Substitutions in a minibinder against a RiboL-PSP-HEPN domain-containing protein

The target is a RiboL-PSP-HEPN domain-containing protein from Chryseobacterium.

Target sequence: MKTNEKIDLAGNLLNFISDNNTYSDLEDVRSITIDSIAQSVQSFLISIILSKELENIDYVQAKIYDKYTSADLETLGHNFDGFIKDAVFTKLFISTEINFRTIARHLEANPGSINKTSIKATFEKLLDTNVTNLFSTIDAYEKDIIIYFFYLRNTIHNVGIHTNPNHSIEIEDKTSVINTAKVKLELIENQTNNINYKDSLLLFEQVIKVLIKFNSLLPVGQQIKHPLADFGYN

Starting binder sequence: NKRAYRYLVIYLFKMIAKLILAIADKTDNPRAHRRLRRIAAQIRQTAGNLSADSTEDELIRAFGQLQSLLREVERVLREARQ

A model of the two together, with the target as the first chain:
């Protein structure tokens, strides 16, 4: 994929995120979660710009290692692109996990129990109408997006290998700023998973859409303080 | 890269607008509250008129508009402290 295509997709995602980043209580989970995600995508966009310098043999030889060849630059560029994609993926997951755990602790009579529960179990409990009706309009597709995202994150612990039964989702979002076409994403038991750049950003967009909707269902006028608010992080 | 710069500028404007909304929510003066929210909306509109394809002249004009609106924020806050 060409550098300008990568920039446009990341820029479109940043535009989407920032258009939906309007919650004015800067200490609330609804603000900090989206702020954190936007900052991660901003850093990712900057990293794509800087990675273009890895295509310049004169720059790389002058600044990094004078014996690098043009073939070495192709490998460097490929590895760096993978690294920055994995970084923004990890940041998005951390932001998502903290969002759901913070809300779960706010609603729970015994908040300490949330720290001992898996993020998947925590999220599923929030959607359980026997526990609360707040999130009943989160549909099966939106749930599947988040569950797929959690399974994908779990592969990091297994050298990129999916260790659960096969799981797939189908994304078709005509309002997507990444891709309006139908896309199928699969996790195959005992196989590695290599989601391309465009499909990765499409998944990130879908996760962010679910987060925005999920947080919009929280009680109006009640602050749910994000854990990072106490440490001045934003 | 000119396209990436435009995306970052648009993001900056939207984040400034959000900060002004946060300031407005902490402002007890009803007139100042409304003026700050109006200024934030104007900044978001200025950002919404920009794109990856914006010309340098469009960017210069947008920054001039932002600067003018930020001066108005200062005036509103100064007047509300009276």

All structures and outcomes here were predicted by computer from the modelled interface, not measured.

1. The first variant combined A4V and L19H in the binder's first helix. A4 touched target I7 and I49, while L19 grazed target L26. The modelled interface improved, and this became the working design. V4 also reached target L45, probably filling that hydrophobic patch better, whereas H19 remained peripheral. Neither substitution was tested alone.

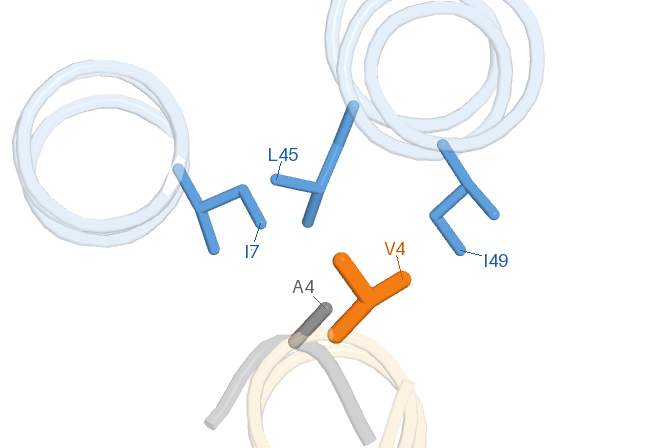
A4V with target I7, L45 and I49; close-ups show old side chains in gray, new ones in orange and target residues in blue. Here and below, any dashes link polar atoms that lie close in one sampled model; the text goes by what most predictions agree on, which may be fewer bonds.

2. Next came K18S and H19Q, both in helix 1. K18 hydrogen-bonded to target N21 and S31 and formed a salt bridge with target D35; H19 skimmed target L26 and N234. Predicted affinity was much lower. S18 bonded only to the target N21 backbone, presumably being too short for the rest of lysine's polar network.

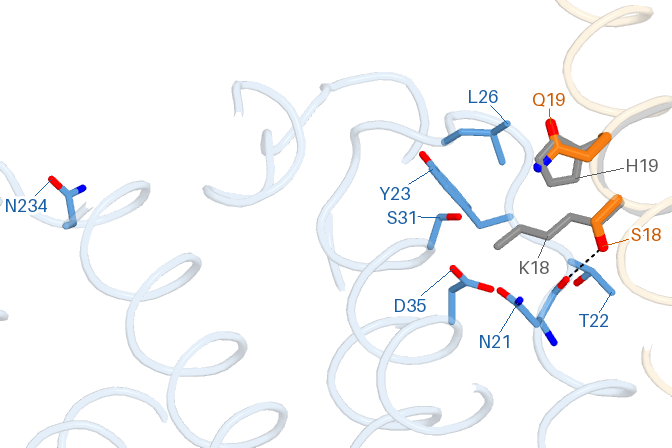
K18S and H19Q with target N21, L26, S31 and D35.

3. L8F and Y11F changed helix 1 residues that both met target Q42, with L8 also touching target I46, and Y11 target L14, S18 and A38. The pair was predicted to be neutral and was not kept. F8 gained target L45 as binder Y7 lost it. F11 preserved tyrosine's contacts, suggesting that the hydroxyl contributed little.

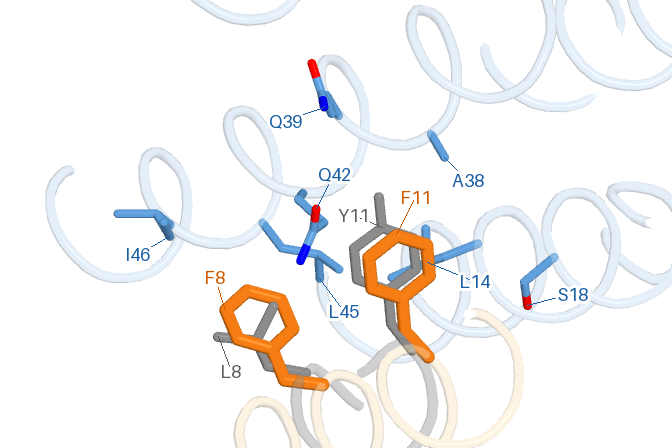
L8F and Y11F with target L14, A38, Q42, L45 and I46.

4. K18W replaced the lysine paired with target D35, and A52I a loop residue at the fringe of target D8. The modelled interface deteriorated sharply. I52 stayed marginal, while W18 spread across target N21, T22, L26, S31 and D35 and made backbone hydrogen bonds. Broader contact apparently could not replace the salt bridge.

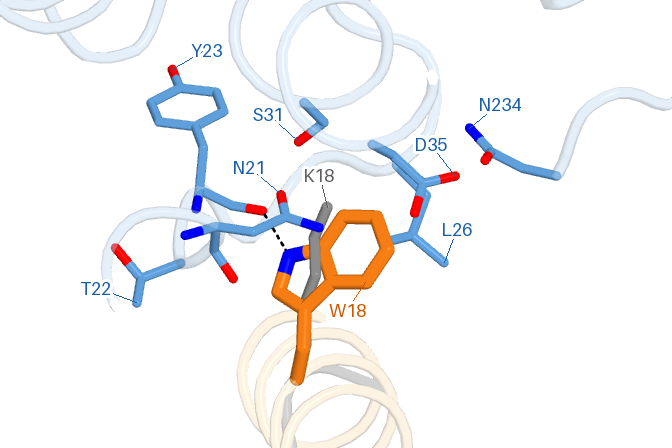
K18W with target N21, T22, Y23, L26, S31 and D35.

5. K18W was then combined with L8W, replacing the leucine against target Q42 and I46. This variant was predicted to be strongly deleterious. W18 again lacked the salt bridge, and W8 merely brushed target Q42, perhaps too bulky for a site that had accepted phenylalanine.

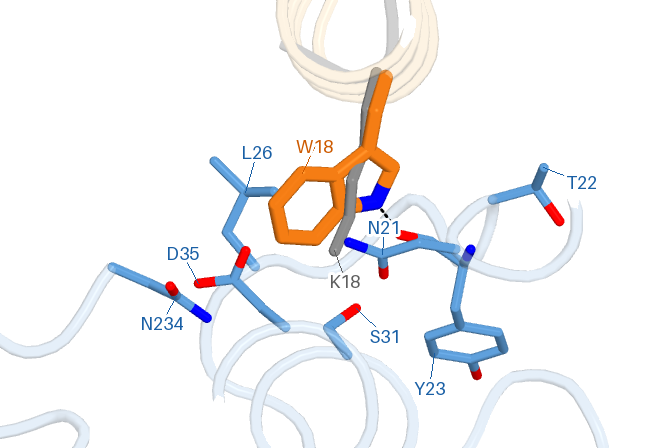
K18W with target N21, Y23, L26, S31 and D35.

6. R3A and K18N replaced helix 1 residues that formed salt bridges with target D8 and D35, respectively. Predicted affinity was far lower, and the binder could not be placed reliably. Losing both charge pairs was a plausible cause, though their shares could not be separated.

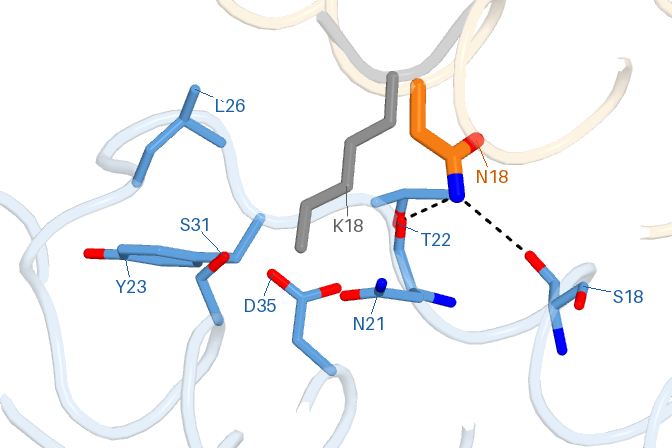
K18N with target N21, S31 and D35.

7. Y7M and K14T also lay in helix 1. Y7 covered target I7, G11 and L45 and hydrogen-bonded to target D8; K14 touched target S18 and paired with target D19. The modelled interface deteriorated greatly, leaving the binding geometry uncertain. Loss of the ring at 7, shortening at 14, or both may have been responsible.

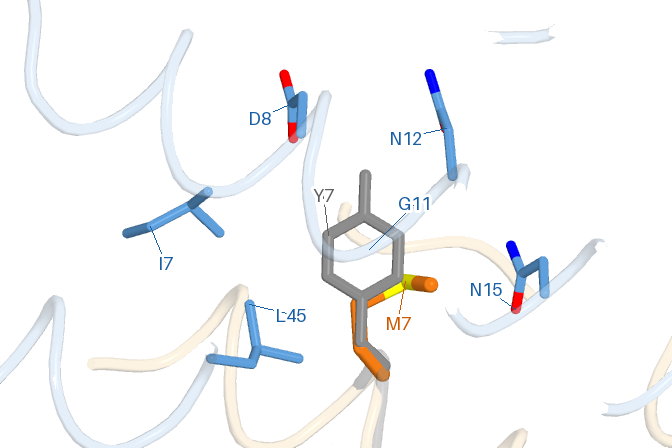
Y7M, overlaid on the working design's pose, with target I7, D8, G11 and L45.

8. K14Y replaced the same partner of target D19, and D25A removed a helix 1 hydrogen bond to target S24. Predicted affinity was higher, and both joined the working design. Y14 lay against target S18 and D19, and binder L21 gained target T22. The ring may have compensated for the lost salt bridge, with binder R44 still pairing with D19. Removing D25's charge near an acidic surface could also have helped.

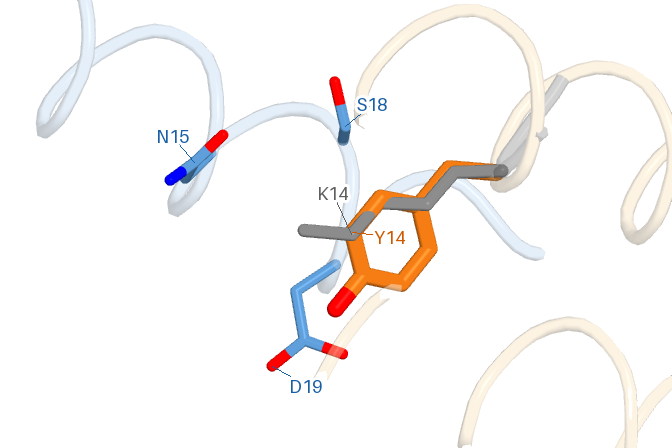
K14Y with target N15, S18 and D19.

9. Y7F removed the hydroxyl from the tyrosine bonded to target D8, while Q67E changed a helix 3 residue without lasting target contact. Predicted affinity was essentially unchanged, so the working design stood. F7 lost the hydrogen bond but kept the other contacts and added target N15, suggesting that the ring mattered more.

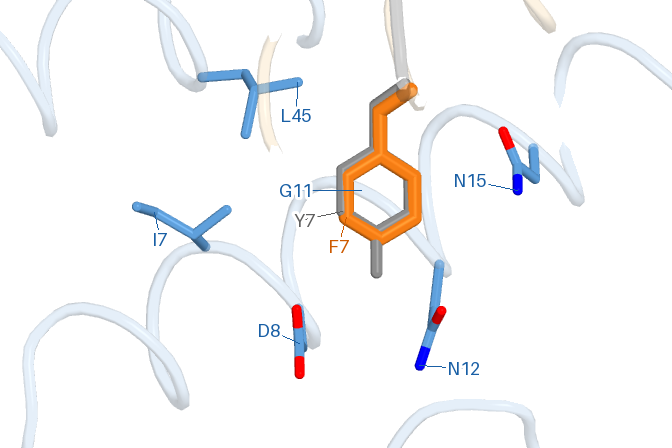
Y7F with target I7, D8, G11, N15 and L45.

10. V4A shortened the residue against target I7, L45 and I49, and K18Y replaced the lysine bonded to target N21, S31 and D35. The pair was predicted to be highly deleterious, with no dependable binding arrangement. Since alanine had served at position 4 initially, losing lysine was the likelier cause.

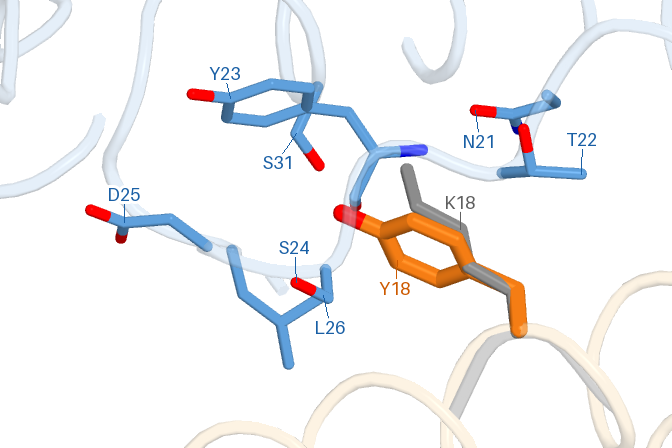
K18Y, overlaid on the working design's pose, with target N21, L26 and S31.

11. M15F changed a helix 1 residue touching target S18 and N21. It came with R44N in helix 2, where arginine bound both the carboxylate and backbone of target D19. Predicted affinity was much lower. Neither new residue held a target contact; asparagine, short and uncharged, was probably unable to span the gap to D19.

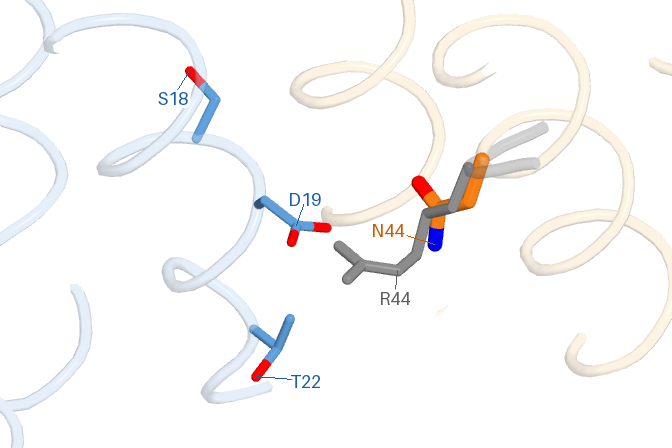
R44N with target S18, D19 and T22.

12. Y11L and H19I replaced the ring against target L14 and Q42 and the histidine grazing target L26. The modelled interface deteriorated. L11 kept both partners, but I19 made no lasting contact and binder L8 lost target I46. Leucine may have filled the site less well than a ring, though the contacts did not settle this.

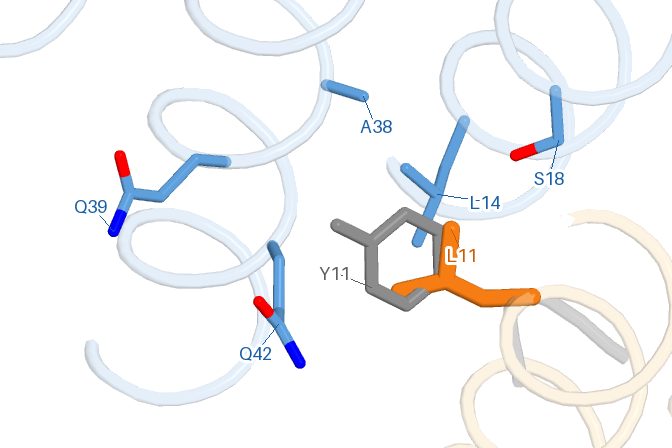
Y11L with target L14, A38 and Q42.

13. R3M altered the arginine that touched target N4 and paired with target D8, and A25N the alanine just reaching target S24. The pair was predicted to be deleterious. M3 touched target N4, I7 and D8, and N25 rested against S24. The added contact seemingly did not repay the lost salt bridge.

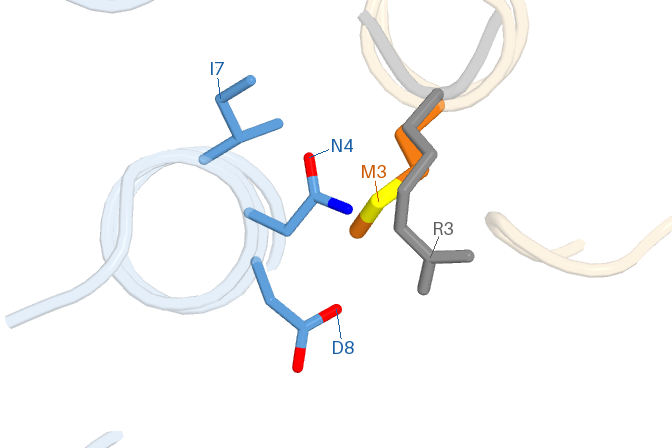
R3M with target N4, I7 and D8.

14. N1L changed the terminal loop residue beside target I49, and K18L the lysine engaging target N21, S31 and D35. Predicted affinity was far lower, and no trustworthy complex emerged. Leucine can supply neither charge nor side-chain hydrogen bonds, making K18L the stronger suspect.

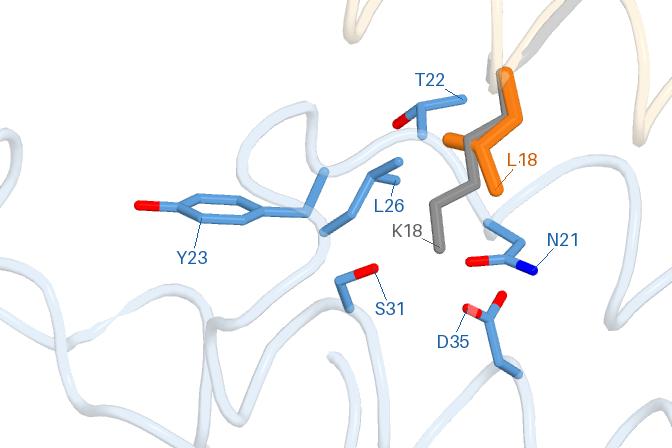
K18L, overlaid on the working design's pose, with target N21, S31 and D35.

15. Y11H replaced the tyrosine against target L14 and Q42, while K18R offered target D35 a different positive partner. The modelled interface deteriorated, though less than with other replacements of K18. R18 kept the salt bridge and most hydrogen bonding, which probably limited the cost. H11 lost target Q42 and hydrogen-bonded to target S18, so either substitution could have contributed.

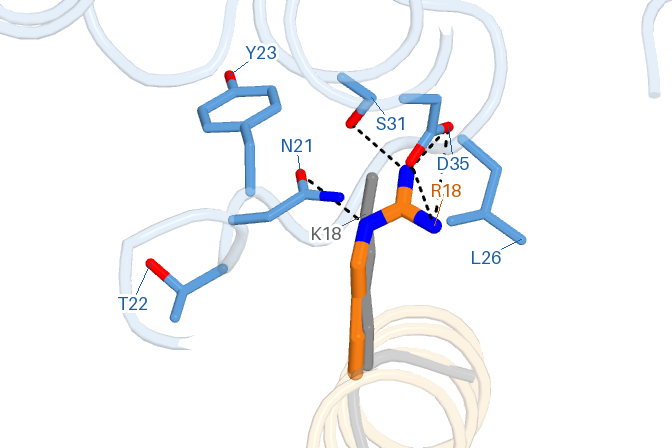
K18R with target N21, S31 and D35.

16. Y7D and R44N replaced the ring beside target I7, D8 and L45 and the arginine holding target D19. They were predicted to be severely deleterious, and the binder's placement was unreliable. Aspartate would put negative charge near target D8, probably compounding the loss of the ring and the D19 salt bridge.

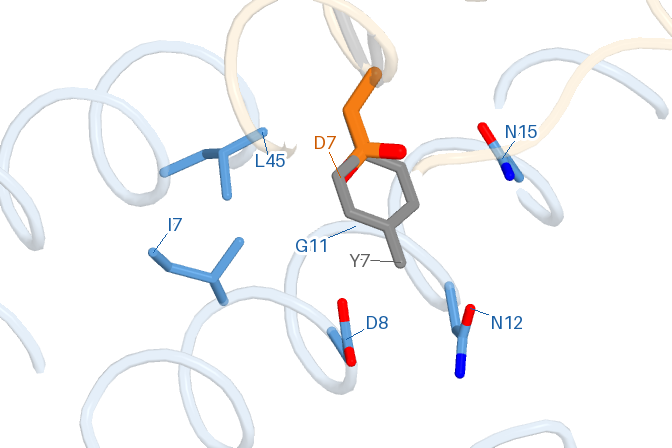
Y7D, overlaid on the working design's pose, with target I7, D8, G11 and L45.

17. K2P and M15K lay in helix 1, where K2 had no lasting target contact and M15 touched target S18 and N21. The pair was predicted to be beneficial and entered the working design. Neither new residue held a target contact, and although binder Y11 regained target A38, the contacts hardly explained the gain. Proline can suit a helix's first turn, and K15 may have complemented nearby target D35. The tolerated loss of M15's contacts also pointed toward R44N as the costlier substitution in variant 11.

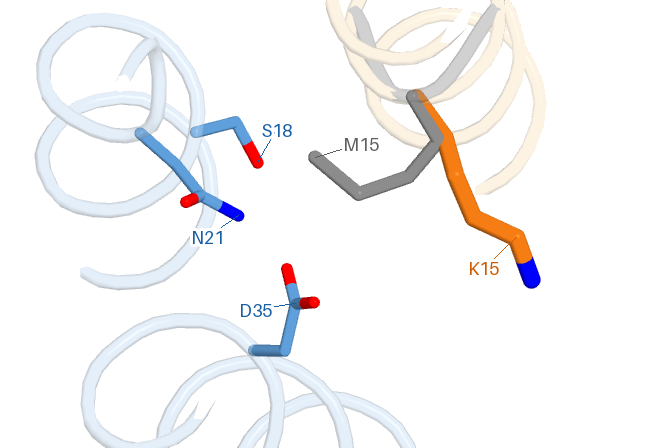
M15K with target S18, N21 and D35.

The best design carried K2P, A4V, K14Y, M15K, L19H and D25A. Its interface was confidently modelled, and its predicted affinity was much higher than at the start.

Final binder sequence: NPRVYRYLVIYLFYKIAKHILAIAAKTDNPRAHRRLRRIAAQIRQTAGNLSADSTEDELIRAFGQLQSLLREVERVLREARQ

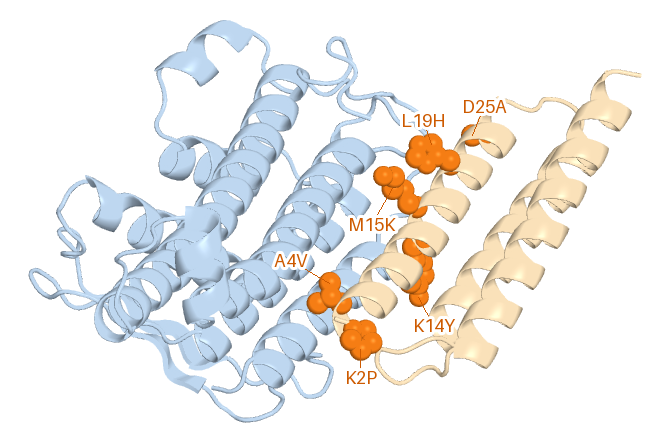
The final complex, with the target pale blue, the binder pale orange and side chains differing from the start as orange spheres.

For this target, the predictions favor long, positive side chains facing its aspartates: binder R3 at target D8, R44 at target D19, and especially K18 at target D35, N21 and S31. They also favor hydrophobic contact along helix 1, with valine at 4 against target I7, L45 and I49, leucine or phenylalanine at 8 against target Q42 and I46, and tyrosine or phenylalanine at 7 and 11. Tyrosine suited position 14, over target S18 and D19. Because substitutions came in pairs, these assignments are inferences. On that basis, avoid uncharged residues at binder positions 3, 18 and 44, tryptophan at 8, a smaller side chain at 11, and loss of the ring or a negative charge at 7.